# Fitting a minibinder to a helix-turn-helix protein from Methylobacter

A tryptophan stands out on one helical face of this target, a DNA-binding, helix-turn-helix domain protein from Methylobacter sp. S3L5C. Nonpolar side chains surround it, with charged ones farther out. An 85-residue minibinder is modelled across this face.

Target sequence: MKSIETYIEEVKKKLKLATYAQTMQHLGMPRQAWTKIQKGQGVSAKNAIRIASALNIDPAEVLAVSMALQAENNETRNLWLRIAKDYETDHEEAI

Starting binder: SDELKEELLEIKDKYQRRISKRLPSDQPELKREVNEAIRKIAEEILSDDDPGQISESQVRWFRNFFRKLLAEIEDIIRERRRRRR

Predicted structure:
Amino acid sequence: MKSIETYIEEVKKKLKLATYAQTMQHLGMPRQAWTKIQKGQGVSAKNAIRIASALNIDPAEVLAVSMALQAENNETRNLWLRIAKDYETDHEEAI
Amino acid sequence: SDELKEELLEIKDKYQRRISKRLPSDQPELKREVNEAIRKIAEEILSDDDPGQISESQVRWFRNFFRKLLAEIEDIIRERRRRRR
Repeated sequence: MKSIETYIEEVKKKLKLATYAQTMQHLGMPRQAWTKIQKGQGVSAKNAIRIASALNIDPAEVLAVSMALQAENNETRNLWLRIAKDYETDHEEAI
Repeated sequence: SDELKEELLEIKDKYQRRISKRLPSDQPELKREVNEAIRKIAEEILSDDDPGQISESQVRWFRNFFRKLLAEIEDIIRERRRRRR
């Protein structure tokens, strides 16, 4: 399963941007949000939608990953991870 | 679009009720976190910071996301029933 950091790396690569600062600016996200993402923090639902739009993928995938990062217990985290994995698998099969 | 915001709130309330009925009482931490997540997701989408961002397609994926969430909860419940046997 991908992380939020990995999704941001994919945006940077897709748009051929030179820096993560430029990538965050493109997404309309503040630079300090990148530092929190590198530390494994989740993102808001609106920022998950912005990331997904840049990648042309279902926002549910990114949101499920973000919710897994925020989960307080293992059962809740596993629920979100199951959702994220199903969307990631469906995306790969559609390709 | 006040109509799309209203529809999103109806979807949130519908799935919160359905999920609350399906979650067993012996998993109060899961029930609490799932219900809080649903409320948080809806509030973040409904934020007035970007009032023009709610569209019919966003409402559709929101409904599909919660439908999938309910399906996964039911799978977890079935898996737990098998283990308790």

All structures here are computed, and so is every verdict on whether a change strengthens, weakens or maintains binding; nothing is measured.

The tryptophan is target W80. The binder approaches it with helix 2 and helix 3, the latter laying W61, F65 and L69 along the nonpolar surface. Each variant is compared with the template, the best design so far, and its changes are carried forward only if it ranks higher. Changes always refer to the binder.

## 1. I41V

Binder I41, in helix 2, rests against target L63 and M67. Shortening it to valine is predicted to be deleterious. V41 keeps L63 but loses M67, and a new salt bridge from binder K68 to target D90 does not compensate. The missing carbon probably leaves this nonpolar patch less well filled.

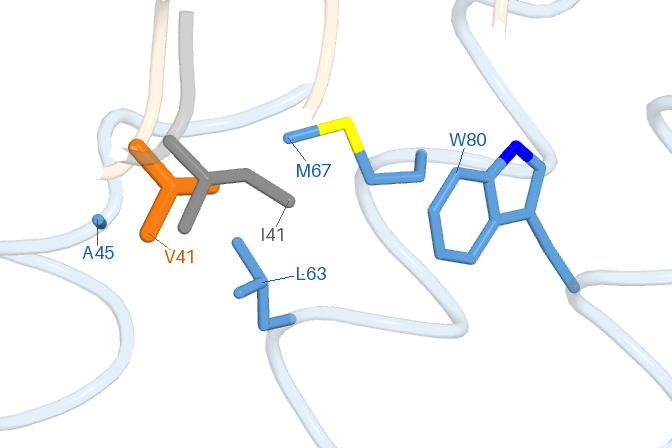
I41V near target A45, L63, M67 and W80, with the old side chain gray, the new one orange and target residues blue. The close-ups each come from a single predicted structure, whose polar contacts are dashed; the text follows the consensus of the predictions, so the two can differ.

## 2. E72P

Binder E72, in helix 3, lies against target L79 and I83 and forms a salt bridge with target R82, though it sits near the like-charged D86. Proline here is predicted to impair binding. P72 touches only I83, and binder L69 loses target L79. Proline has neither a charge nor a backbone NH, so it may disturb the helix as well as remove the bridge.

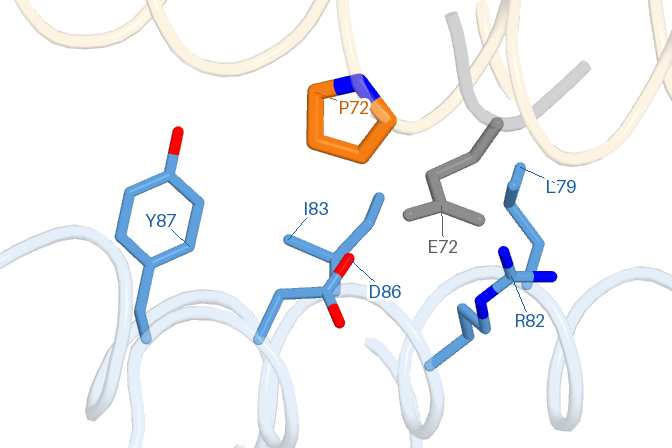
E72P with target L79, R82, I83, D86 and Y87.

## 3. E33Q and I41V

Binder E33, in helix 2, contacts target E72 and T76, hydrogen bonding to the backbone of the first and to the second, despite the nearby negative charge. It becomes glutamine, while I41, against target L63 and M67, again becomes valine. The variant is expected to be a much weaker binder, and no reliable pose emerges. Since I41V alone costs less, E33Q appears to add to the damage.

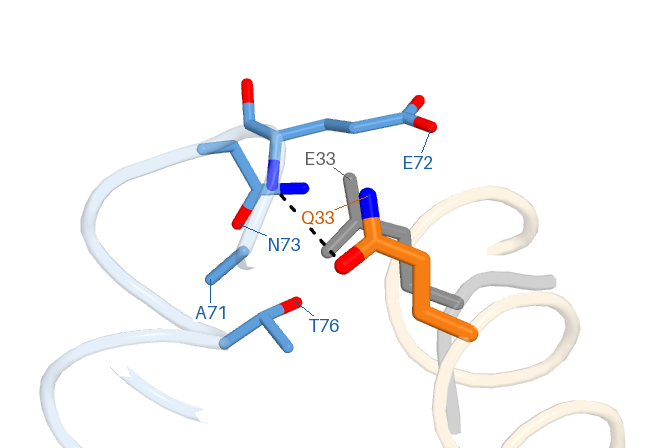
E33Q with target A71, E72, N73 and T76.

## 4. E44M and L69K

Binder E44, in helix 2, touches target S44 and hydrogen bonds to the backbone of A45. Binder L69 nestles among target L79, W80 and I83. Methionine and lysine at these positions are predicted to be strongly deleterious. The binder cannot be placed with confidence. Burying a charge among nonpolar groups is a plausible cause, but E44M may contribute.

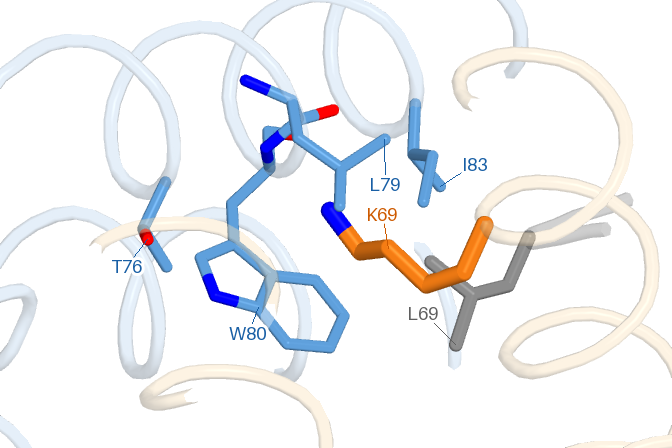
L69K with target T76, L79, W80 and I83, the variant laid onto the template's pose.

## 5. E44H and E79W

Histidine replaces binder E44 beside target S44 and A45, and tryptophan replaces binder E79, a helix 3 partner of target R82. The pair is predicted to impair binding severely, and the model finds no dependable arrangement. Loss of the salt bridge or a poor fit of either ring could be responsible.

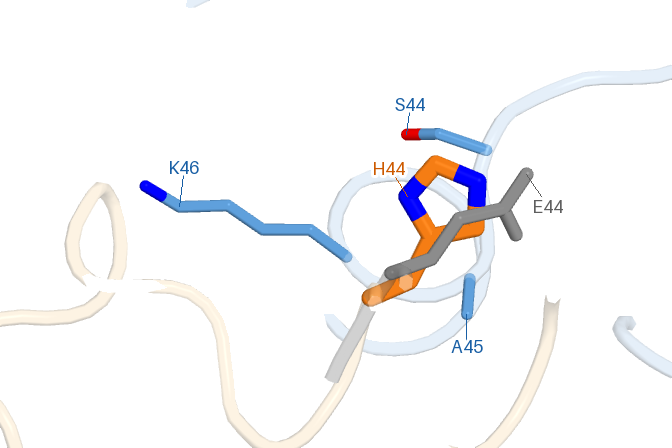
E44H with target S44, A45 and K46.

## 6. E33L and I73V

Leucine replaces binder E33, the hydrogen-bonding partner of target E72 and T76. Valine replaces binder I73, which meets target L79 from helix 3. A weaker binder is expected. L33 contacts T76 and L79 without hydrogen bonds, and V73 hardly reaches L79. Binder L30 also loses target T76, and I41 loses M67. Both the missing polar bonds and the looser packing probably matter.

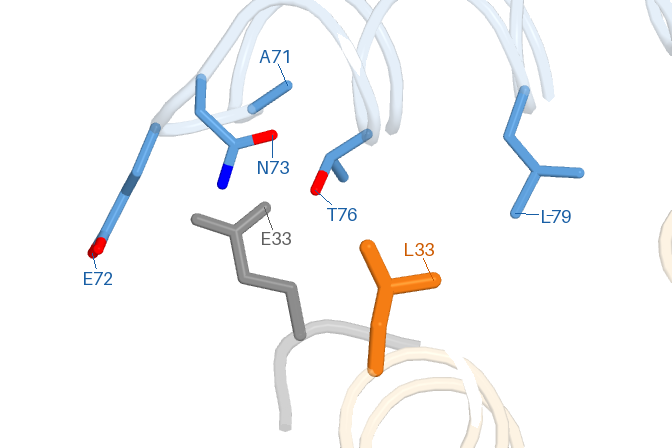
E33L with target A71, E72, N73, T76 and L79.

## 7. E44K and I73L

This variant reverses the charge of binder E44, next to target S44 and A45, and reshapes I73, against target L79. It is predicted to be highly deleterious, leaving the pose uncertain. K44 might be repelled by nearby target K46, although the effect of I73L cannot be separated out.

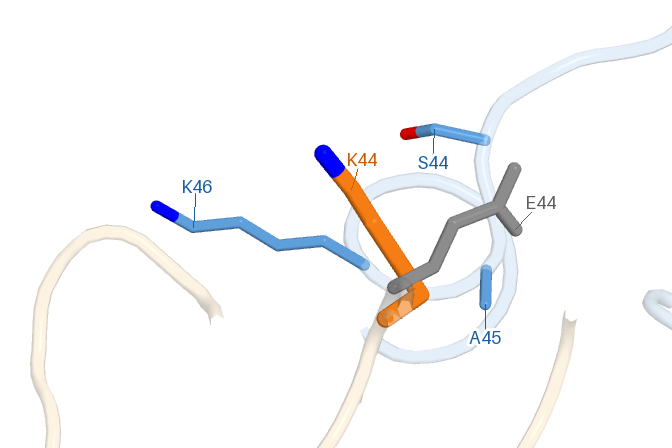
E44K with target S44, A45 and K46.

## 8. E33Q and D50N

Two binder acids become amides: E33, bonded to target E72 and T76, and the loop residue D50, paired with target R50. The changes are predicted to impair binding. Q33 keeps the backbone bond to E72 but not the bond to T76, N50 has no lasting partner, and binder I41 loses target M67. Any relief from charge repulsion at position 33 seems too small to offset these losses.

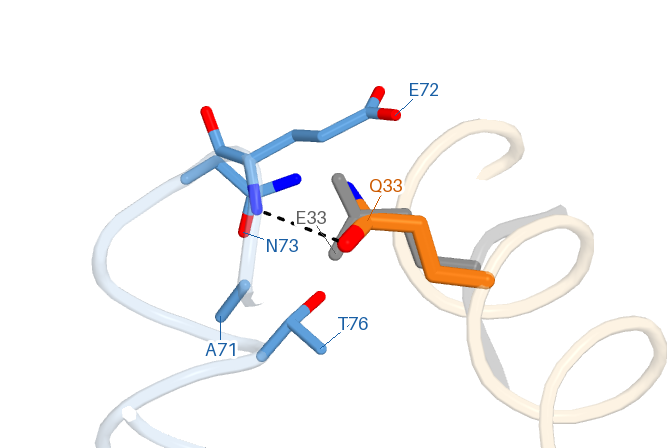
E33Q with target A71, E72, N73 and T76.

## 9. Q27Y

Binder Q27, in the loop before helix 2, only grazes target E75. Tyrosine is predicted to be neutral, so the template keeps Q27. The ring does settle against E75, but this peripheral contact apparently adds little.

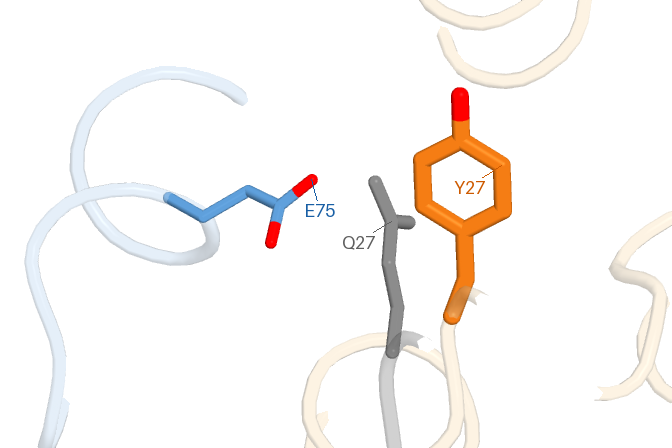
Q27Y with target E75.

## 10. A37I and I45T

In helix 2, binder A37 faces target W80 and binder I45 touches target A45. With isoleucine and threonine in their places, a far weaker binder is expected. No trustworthy pose remains to inspect. Isoleucine may crowd the tryptophan, or threonine may make a nonpolar contact too polar.

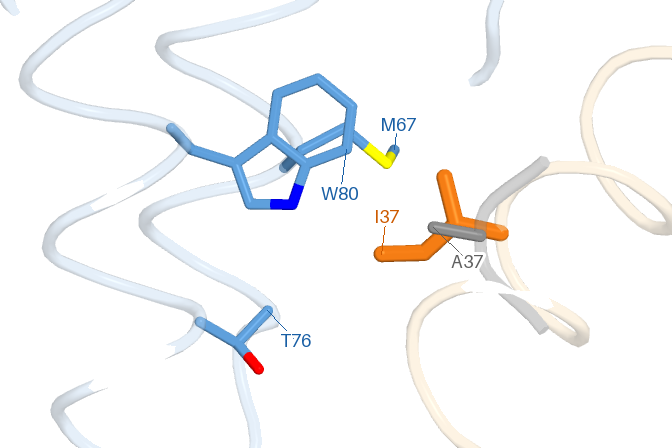
A37I with target M67, T76 and W80.

## 11. K40R

Binder K40, in helix 2, hydrogen bonds to target Q70. Arginine is predicted to leave binding essentially unchanged and is not adopted. R40 makes no persistent target contact, which suggests that the bond to Q70 is dispensable.

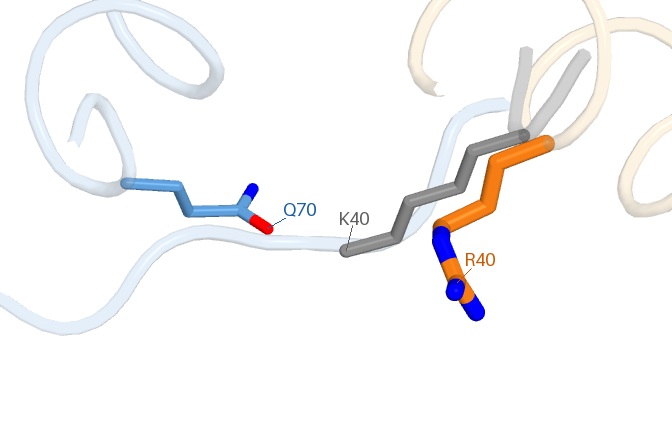
K40R with target Q70.

## 12. N35L

Binder N35 lies in helix 2 and has no steady contact with the target. Leucine is predicted to be beneficial, and this variant becomes the template. L35 makes no such contact either, though binder D49 gains a salt bridge with target K46. The contacts offer no direct explanation; leucine favors helices more than asparagine does and may steady helix 2.

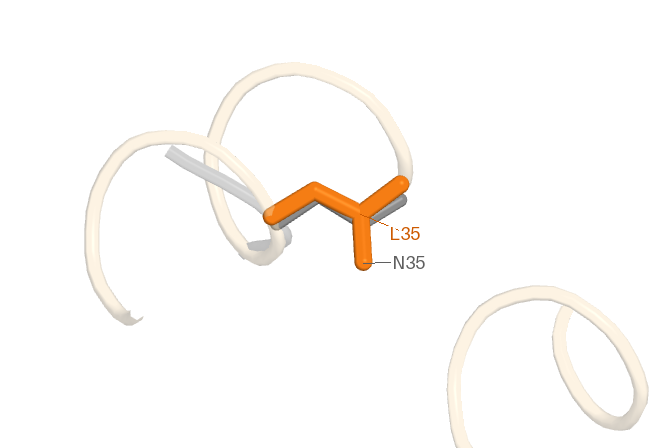
N35L, with no target residue close enough to be drawn.

## 13. E33D and L69V

Two binder side chains are shortened: E33, which now bonds to target T76 and the backbones of E72 and N73, and L69, among target L79, W80 and I83. The result is predicted to be neutral, and the template stands. D33 hydrogen bonds to N73 and T76. V69 holds W80 and I83, while binder M-free position L30 picks up L79. Binder S47, D49 and D50 lose their links to target K46 and R50. Both substitutions preserve the original chemistry, which may explain the tolerance.

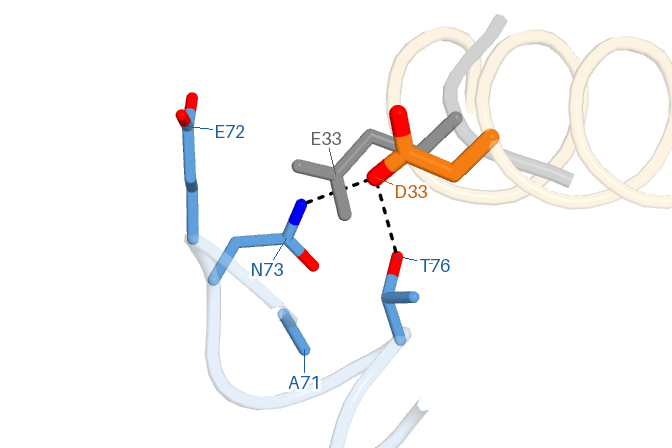
E33D with target A71, E72, N73 and T76.

## 14. D48L and I76L

Leucine replaces both binder D48, a loop residue that brushes target K46, and I76, which lies against target L79 and R82 from helix 3. The pair is predicted to be deleterious. L48 has no stable contact, and L76 leaves L79 and scarcely meets R82. Binder S47 and D50 also lose target K46 and R50. Isoleucine's branching may fit better at 76, but the loop change could share the blame.

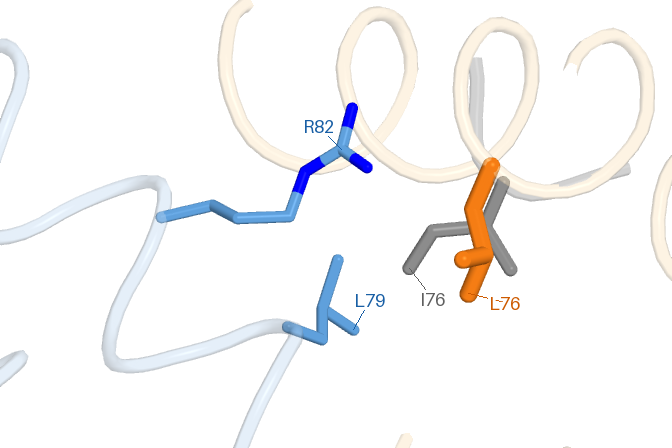
I76L with target L79 and R82.

## 15. K68R

Binder K68, in helix 3, contacts target Y87 and forms a salt bridge with D86. Arginine is predicted to be neutral and is not carried forward. R68 retains both partners, although binder D49 loses target K46. Either positive side chain seems to serve.

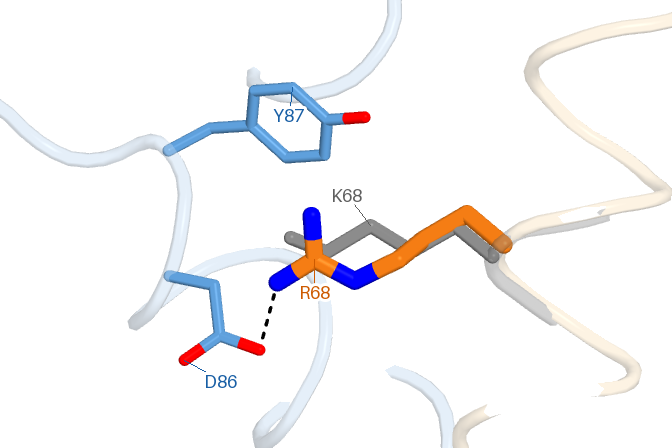
K68R with target D86 and Y87.

## 16. Q27F and L30M

Phenylalanine replaces binder Q27, at the fringe of target E75, and methionine replaces L30, which touches target E75 and T76 from helix 2. Together they are predicted to improve binding, and both enter the template. F27 and M30 each lie against E75, while binder D49 loses target K46 and K68 loses Y87. Better coverage of the nonpolar stem of E75 may help. Tyrosine made a similar contact without benefit, however, and neither change is tested alone.

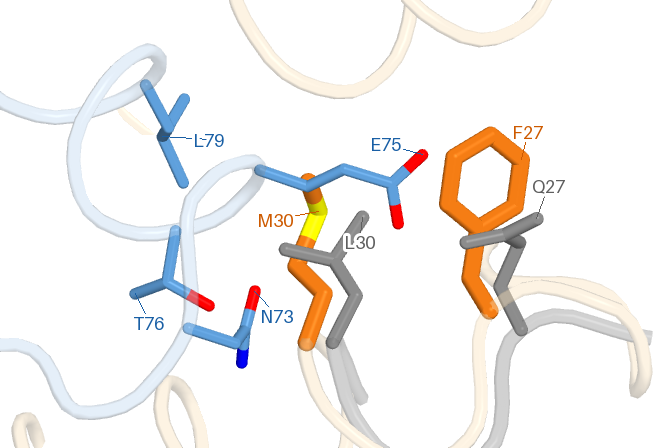
L30M and Q27F with target N73, E75, T76 and L79.

## 17. E44V and L69I

Valine replaces binder E44, which touches target S44 and bonds to the A45 backbone. Isoleucine replaces L69, among target L79, W80 and I83. The variant is expected to be a stronger binder and becomes the template.

V44 sits against target A45, K46 and I49, and I69 keeps W80 and I83. Binder E29 now meets target E72, and M30 gains L79 and a backbone hydrogen bond to T76. Binder E33 gives up its bonds to N73 and T76, and A37 leaves W80. A compact nonpolar residue at 44 may let helix 2 reseat, though I69 could also be responsible.

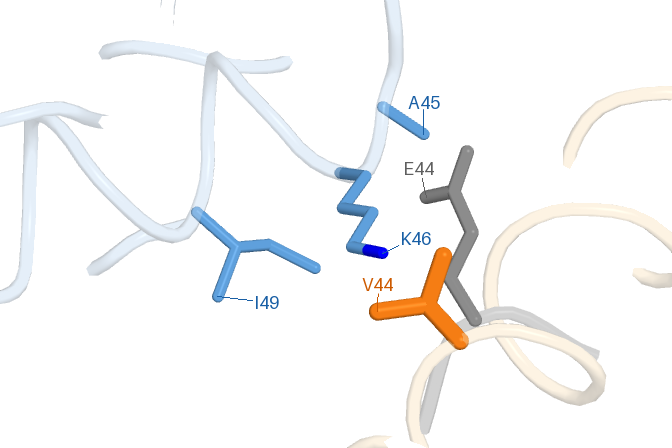
E44V with target A45, K46 and I49, the preceding binder laid onto the variant's pose.

## 18. I69M and R80N

In helix 3, methionine replaces binder I69, against target W80 and I83, and asparagine replaces binder R80, paired with target E75. The changes are predicted to impair binding and are discarded. M69 keeps both neighbors, but N80 loses the salt bridge. Binder A37 gains target M67 and W80, whereas E33 and V34 lose W80 and binder E72 loses I83. The broken bridge and the rearrangement around the tryptophan are both plausible causes.

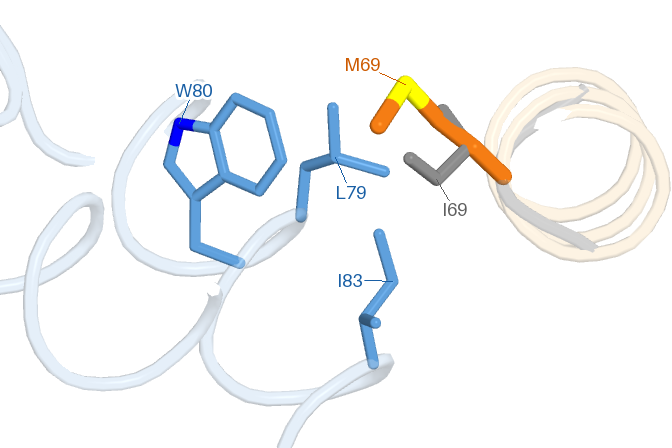
I69M with target L79, W80 and I83.

## 19. K40E and E72H

Binder K40, now without a steady partner, becomes glutamate. Binder E72, which touches target I83 and bridges to R82, becomes histidine. The combination is predicted to be neutral, so the template is retained. E40 hydrogen bonds to the backbone of target A45, and H72 stays against R82 and I83 while bonding to D86. Binder A37, F65 and I69 gain target M67, I83 and L79, respectively, but V44 loses A45 and K68 loses D86. Gains and losses appear to cancel.

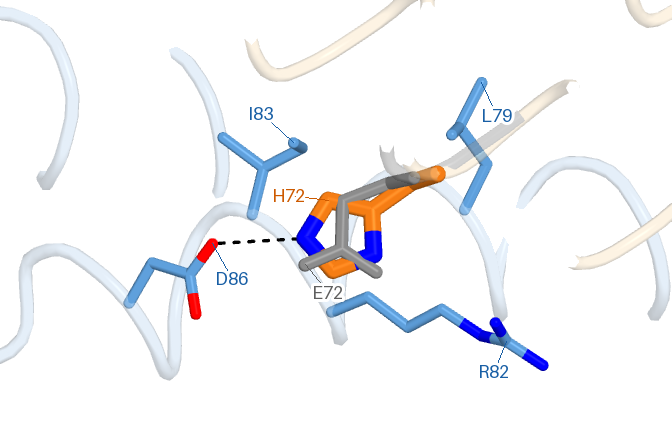
E72H with target L79, R82, I83 and D86.

## The resulting design

The best design is variant 17, carrying Q27F, L30M, N35L, E44V and L69I. Its interface is modelled with confidence, and it is expected to be a much stronger binder than the starting design.

Final binder: SDELKEELLEIKDKYQRRISKRLPSDFPEMKREVLEAIRKIAEVILSDDDPGQISESQVRWFRNFFRKILAEIEDIIRERRRRRR

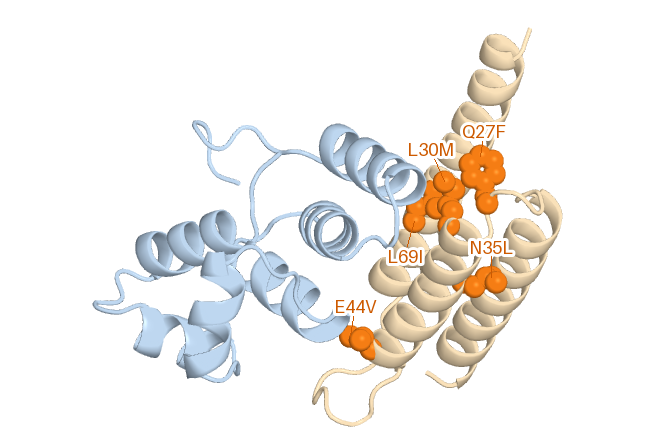
The final complex, with the target pale blue, the binder pale orange and side chains that differ from the start as orange spheres.

## What the target asks of a binder

The predictions favor a closely fitted nonpolar center. Binder V34 and I69 meet target W80, I41 meets L63, and I73 and I76 cover L79. W61 and F65, never varied, contact the surface around target A60. Position 69 accepts leucine, isoleucine or valine, and position 41 prefers isoleucine to valine. At the margins, the best design places a small nonpolar residue at 44, beside target A45 and I49, and larger ones at 27 and 30, over E75.

Around this center, the predictions favor complementary polar groups: a base at binder 68 for target D86, an acid at 79 and an acid or histidine at 72 for R82, arginine at 80 for E75, and a hydrogen-bonding acid at 33. Position 40 is permissive, and leucine at 35 helps without touching the target.

Proline at 72 is best avoided. So, more tentatively because they appear only in paired changes, are charge at 69, bulk at 37, long or ring-bearing replacements at 44, and departures from isoleucine at 45, 73 and 76.